Interviewer: What surface does this nanobody cover on its target, the flagellar protein FliJ from Jeongeupia?

Designer: A helical patch of tyrosine, phenylalanine and leucine side chains, bordered by polar and charged ones. All structures and effects on binding here are computed, not measured in a laboratory.

Interviewer: The target is: MAKFRFEFLLEMAQEARERAVAAMSEAQAAEQGARDRLAQIRHYADEYRQRLTRSAQAGITVVQFRDYQLFLGKLDDATKQQAAEVARLAGETEAALARFAECEKKLKAYEALKTRHASQQSKLELAREQKLLDEFNSRRR

The starting nanobody, numbered sequentially rather than by an antibody scheme, is: DVQLQESGGGLVQAGGSLRLSCAASGSISSFNITGWWRQAPGKEREFVARIFRFLGTELADSVKGRFTISIDSAENTLALQMNRLKPEDTAVYYCFAFRDRSYWGQGTQVTVSS

Here is the predicted structure of the unmutated complex.
Amino acid sequence: MAKFRFEFLLEMAQEARERAVAAMSEAQAAEQGARDRLAQIRHYADEYRQRLTRSAQAGITVVQFRDYQLFLGKLDDATKQQAAEVARLAGETEAALARFAECEKKLKAYEALKTRHASQQSKLELAREQKLLDEFNSRRR
Amino acid sequence: DVQLQESGGGLVQAGGSLRLSCAASGSISSFNITGWWRQAPGKEREFVARIFRFLGTELADSVKGRFTISIDSAENTLALQMNRLKPEDTAVYYCFAFRDRSYWGQGTQVTVSS
Repeated sequence: MAKFRFEFLLEMAQEARERAVAAMSEAQAAEQGARDRLAQIRHYADEYRQRLTRSAQAGITVVQFRDYQLFLGKLDDATKQQAAEVARLAGETEAALARFAECEKKLKAYEALKTRHASQQSKLELAREQKLLDEFNSRRR
Repeated sequence: DVQLQESGGGLVQAGGSLRLSCAASGSISSFNITGWWRQAPGKEREFVARIFRFLGTELADSVKGRFTISIDSAENTLALQMNRLKPEDTAVYYCFAFRDRSYWGQGTQVTVSS
């Protein structure tokens, strides 16, 4: 039996693609979680800024204003830190997507070679069957 | 409308430990800033430790490494764990909470003997 000489490399490419899919899924989930946390921080900060505005319109003390600004400042710092984390994780997602695309390209190349090999084997088998059939028919006579 | 009540103060030897608790009539975890301040005789009230909701803690330099602040959501209390106490830590300790206005407890005395 003629064995497809790249079968081992095809199997390796399939395994690499599967690992790349898993890594991509993990990176996407981590990025989404970080984006959800950033959205939560921003939403809370927006609500608290609105509360400060309403309190200021009703009249607030200097101490109250200072404590509002203290907490809003901490929220701004947390927003910047979380935005940086989202950016880092987005970079990891881009890297995982690029790795997956490379693995997919290699897998498709080996699949094409396997298809060509299978077509050549089919042509050889059909030619052999025709030769045997022709030999059989010439004997009847 | 929120009432804060401190407990856990007392007399302790230098090097000892105390744990202060602050009970709130409302949800302690809903405040944006919670913390502890202290006032020694003849001195101004000074910052000790605070928690910023969702964002972490801050401690005064004089207590870093010795004090720990936390919220116990199940007990609805703010806690201050004070280790390796010094005579300089002697003061009335006040619980503090802020959302859109300030709330203060009545204070609890901590006395550290040499």

Each design changes binder residues in the incumbent, the best so far. How does I33T+S102N fare?

Designer: In CDR1, I33 rests against the target's D67, L70 and F71; in CDR3, S102 grazes V63 and D67. Predicted binding is sharply reduced, and no reliable pose emerges. Threonine may offer too little nonpolar surface, though either change could be responsible.

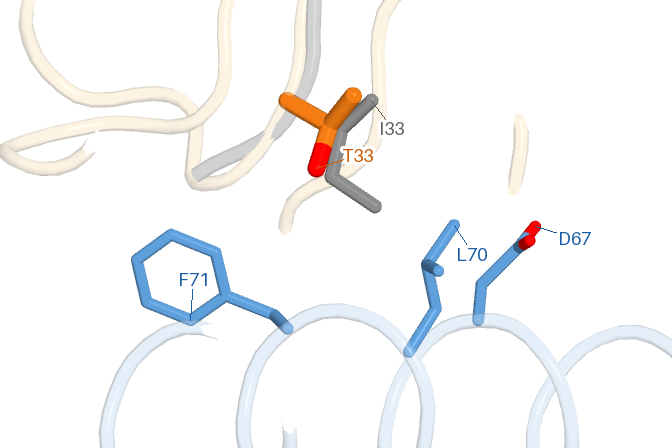
I33T overlaid on the incumbent's pose by target D67, L70 and F71, with the old side chain gray, the new orange and the target blue. Throughout, dashed lines are the polar contacts of just the one model drawn; the text follows the consensus of the predictions, so the two can differ.

Interviewer: And F54V+R99E?

Designer: CDR2's F54 leans on target Y44, and CDR3's R99 makes a backbone hydrogen bond to Y48. The modelled interaction gets much weaker, with no dependable placement. Valine may fall short of Y44, or the charge reversal may disturb CDR3.

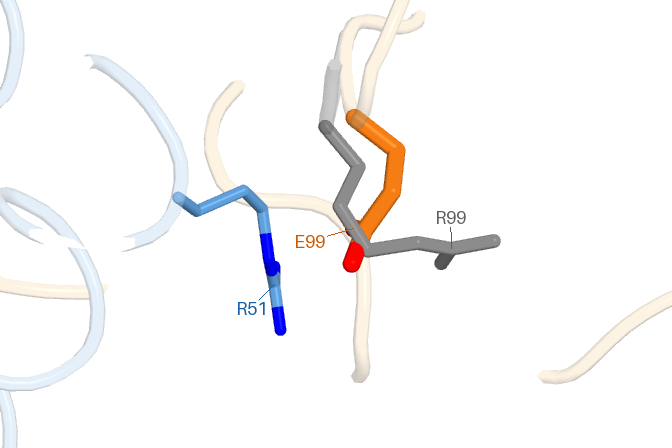
R99E overlaid near target R51.

Interviewer: What about N32G+L55F?

Designer: N32 hydrogen-bonds to target Y44 and touches Y48 and F71; L55 meets F71, K74 and L75. A large predicted loss follows, leaving the pose uncertain. Phenylalanine might crowd position 55.

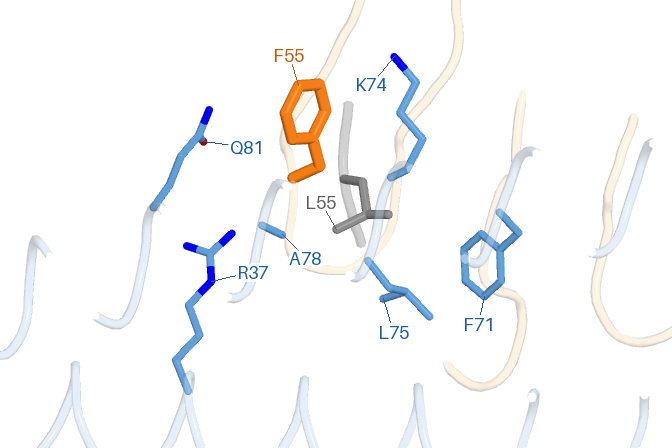
L55F with target F71, K74, L75 and A78.

Interviewer: N32I+I33L+L55E?

Designer: These three residues all touch target F71. Predicted binding is reduced, without a convincing pose. Glutamate may be too polar beside L75, but the CDR1 changes confound that reading.

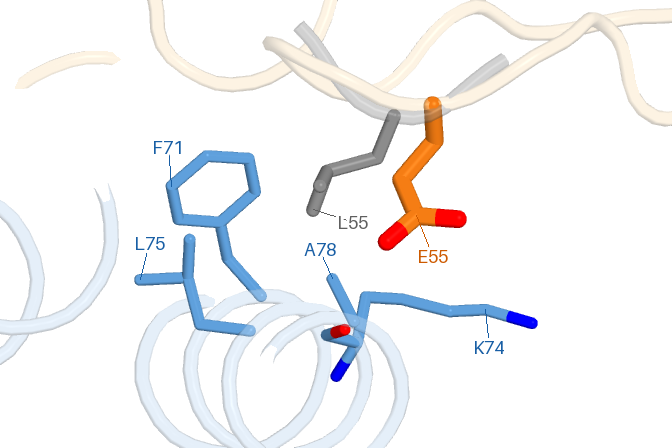
L55E overlaid by target F71, K74 and L75.

Interviewer: L55V+S102A?

Designer: Again, L55 lies on target F71, K74 and L75, while S102 skims the edge. Predicted binding is improved, making this the incumbent. V55 keeps K74 and L75 but leaves F71, and A102 has no lasting contact. Binder F54 gains L75, while I33 loses L70. A compact nonpolar residue at 55 may let CDR2 settle, though alanine could contribute.

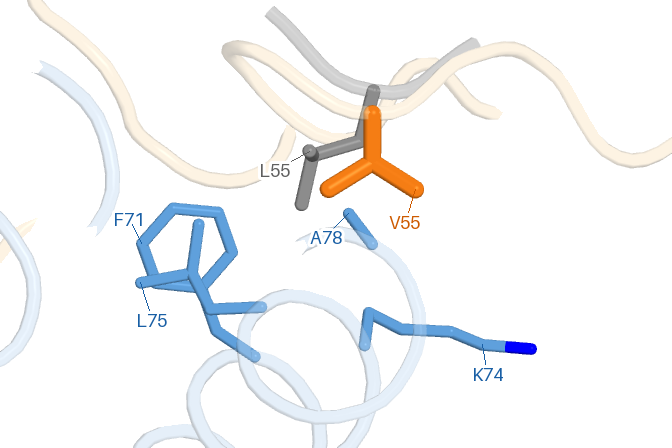
L55V with target F71, K74, L75 and A78.

Interviewer: S29N+R53Q+R101E?

Designer: S29 has no regular partner, R53 hydrogen-bonds to target Y44 and touches F71, and R101 brushes Q64. The set is predicted to diminish binding greatly, and the pose is unresolved. Losing arginine's reach toward Y44 could matter, as could the charge reversal at 101.

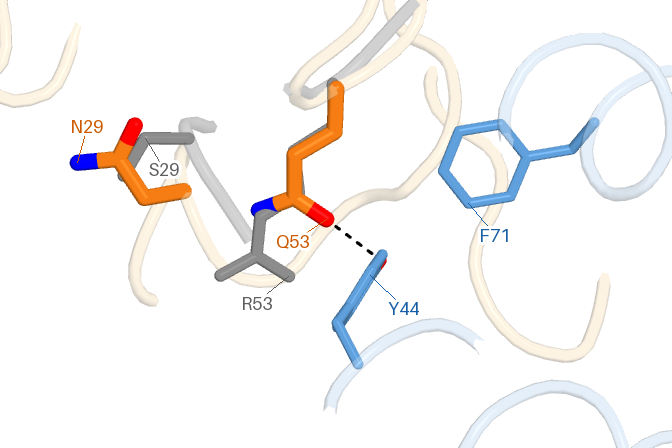
R53Q and S29N with target Y44 and F71.

Interviewer: I33F+R53Q?

Designer: I33 now touches only target F71, and R53 spans Y44 and F71. The predicted loss is large, with no trustworthy pose. The recurrence of R53Q casts suspicion on it without isolating it.

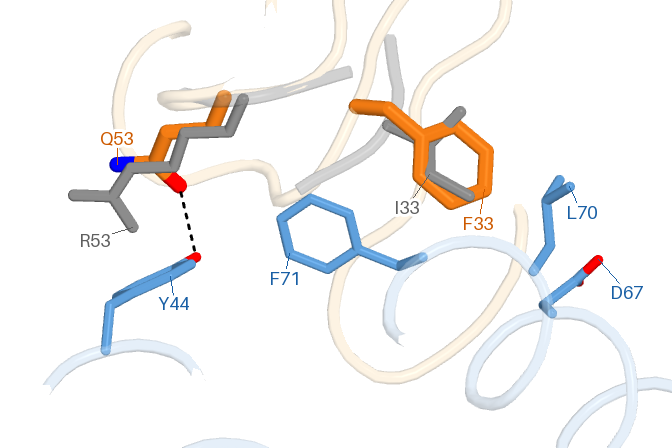
R53Q and I33F with target Y44, D67, L70 and F71.

Interviewer: N32P+I33V?

Designer: In this incumbent, N32 hydrogen-bonds to target Y44 and Y48, and both binder residues touch F71. Predicted binding is heavily reduced, and the placement is unclear. Proline restricts the backbone and cannot donate a hydrogen bond, which may unsettle CDR1.

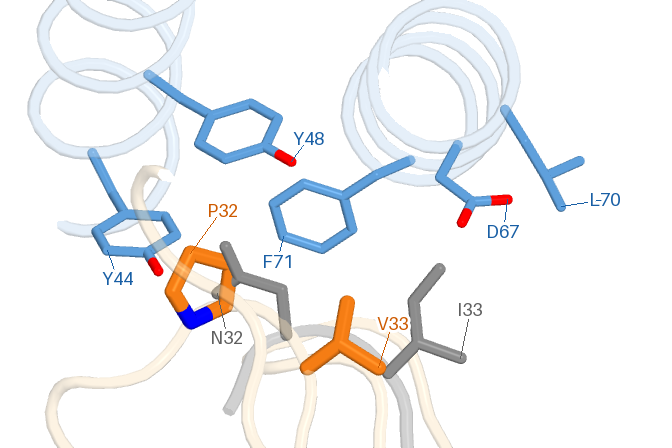
N32P and I33V with target Y44, Y48 and F71.

Interviewer: N32G+I33F+F54L?

Designer: N32 engages those two tyrosines and I33 meets F71. F54 lies against target Y44 and L75, its backbone hydrogen-bonded to R37. The trio is predicted to boost binding greatly and becomes the incumbent.

G32 bonds to Y48 through its backbone, and F33 covers D67, L70 and F71. L54 keeps the R37 bond and Y44, exchanging L75 for Q40 and I41. Binder R53 shifts its packing from F71 to Y44, and R101 settles against Q64. Glycine may make room for the broad phenylalanine while leucine fits the neighbouring helical surface. N32G and I33F each appeared in a losing design, so context seems to matter, and no single change earns the credit.

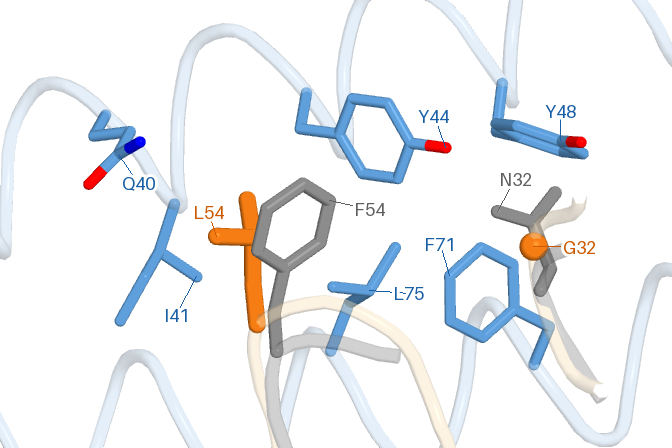
F54L and N32G with target Q40, I41, Y44 and Y48.

Interviewer: G32Y+F98W+R99Y?

Designer: The backbones of G32 and R99 bond to target Y48, and F98 sits against D67 and Y68. The modelled interaction gets far weaker and lacks a settled pose. Three bulky rings may overfill this region.

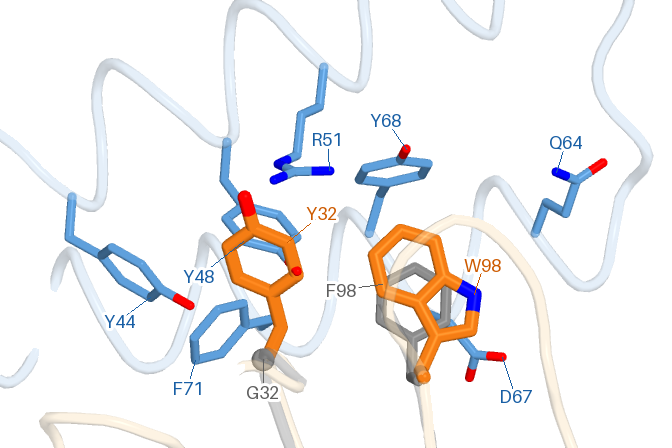
F98W and G32Y overlaid by target Y48, D67 and Y68.

Interviewer: F52M+R53L+F96N?

Designer: F52 covers target L70, F71 and K74, R53 rests on Y44, and F96 just reaches D67. The result is a large predicted loss, although a pose persists. M52 keeps F71 and K74 but loses L70, L53 still touches Y44, and N96 has no stable contact. These modest differences don't fully explain the drop; removing two rings may also affect the binder's own packing.

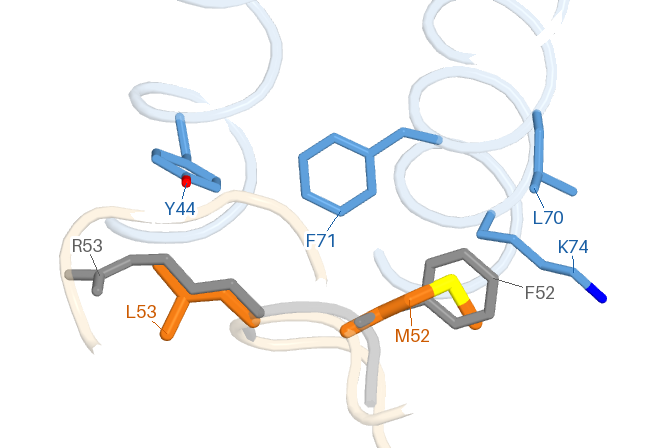
F52M and R53L with target Y44, L70, F71 and K74.

Interviewer: G32Y+F52L+F98P?

Designer: G32 bonds to target Y48, F52 covers L70, F71 and K74, and F98 meets D67 and Y68. Predicted binding is greatly reduced, with no credible pose. Two interface rings disappear, and proline could also distort CDR3.

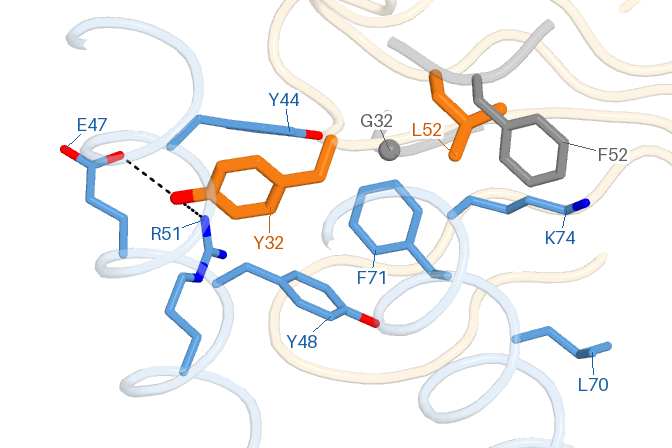
G32Y and F52L with target Y48, L70, F71 and K74.

Interviewer: G32Y+L54E?

Designer: G32 holds the Y48 bond; L54 bonds to target R37 and nestles against Q40, I41 and Y44. The modelled interaction gets much weaker, its geometry uncertain. Tyrosine may crowd CDR1, and burying glutamate beside I41 could be costly.

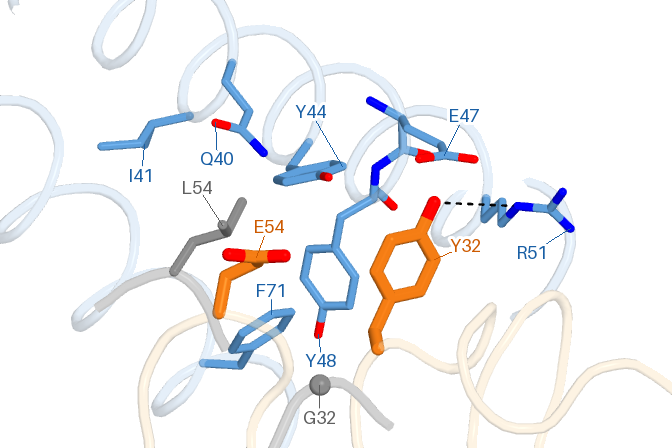
G32Y and L54E with target Q40, I41, Y44 and Y48.

Interviewer: G32R+F96W+F98L?

Designer: G32 links to target Y48, F96 grazes D67, and F98 contacts D67 and Y68. Another large predicted loss, without a firm pose. Arginine may not fit at 32, and leucine lacks a ring to set against Y68.

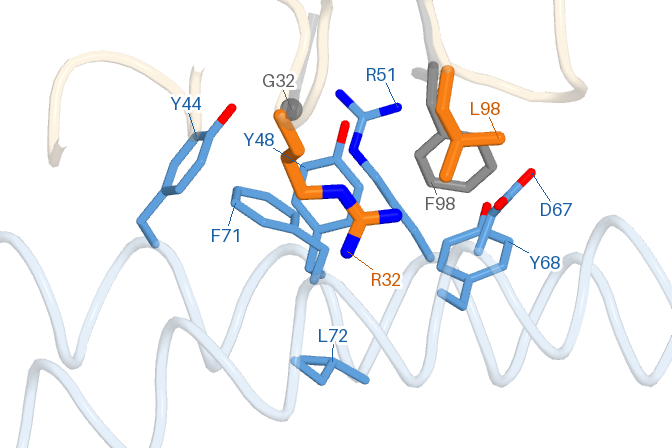
G32R and F98L overlaid by target Y48, D67 and Y68.

Interviewer: G32A+R50Y?

Designer: G32 has its backbone bond to Y48, and binder R50 lightly touches target L70. The pair is predicted to diminish binding severely, leaving no clear placement. Even a methyl group may be too much at 32 in this incumbent, unless R50Y is the cause.

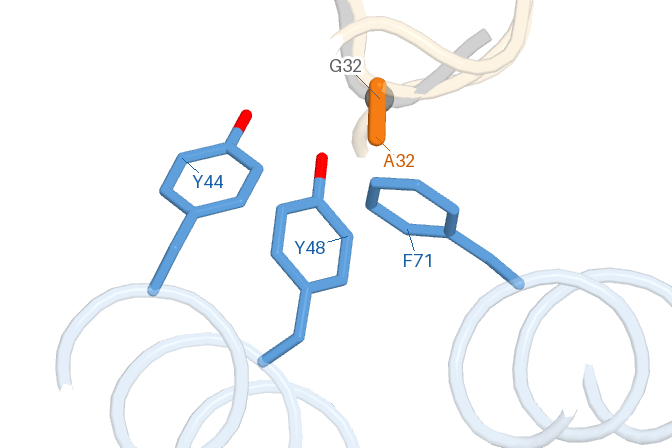
G32A overlaid by target Y44, Y48 and F71.

Interviewer: G32L+R53E?

Designer: G32 and R53 engage target Y48 and Y44, respectively. Predicted binding is steeply reduced, and the pose is again undetermined. Leucine may crowd the loop, and glutamate may suit Y44's aromatic face less than arginine does.

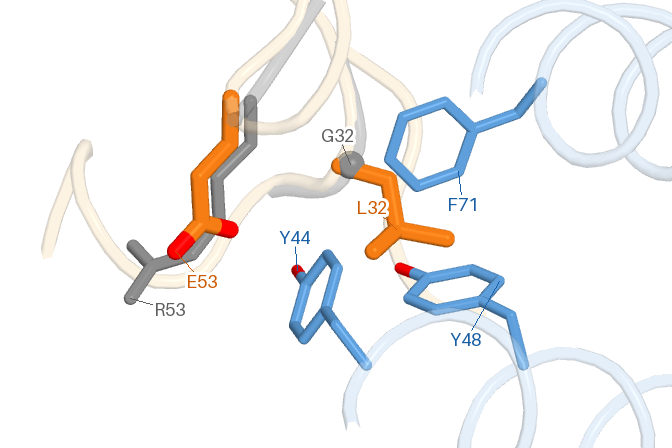
G32L and R53E overlaid by target Y44, Y48 and F71.

Interviewer: Which design is best overall?

Designer: The one carrying N32G+I33F+F54L+L55V+S102A, a large predicted gain over the start, with a moderately confident interface: DVQLQESGGGLVQAGGSLRLSCAASGSISSFGFTGWWRQAPGKEREFVARIFRLVGTELADSVKGRFTISIDSAENTLALQMNRLKPEDTAVYYCFAFRDRAYWGQGTQVTVSS

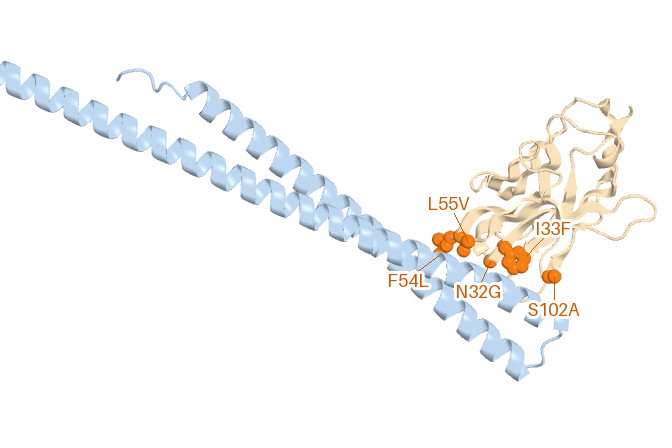
The final complex, target pale blue and binder pale orange, with side chains that differ from the start as orange spheres.

Interviewer: What does this target want from a binder?

Designer: The predictions favor phenylalanines at binder positions 33 and 52 over target L70 and F71, and at 98 against D67 and Y68. They favor medium or small nonpolar side chains in CDR2: L54 by I41 and Y44, and V55 by K74, L75 and A78. R53 rests on Y44, and binder E58 forms a salt bridge with K74. Backbone hydrogen bonds surround this core, from G32 and R99 to Y48, L54 to R37, and D100 to Q64.

They disfavor any tested replacement of G32 alongside F33 and L54, replacing R53, glutamate at 54 or 55, and losing the rings at 52 or 98. Because every design combines changes, each of these preferences remains an inference.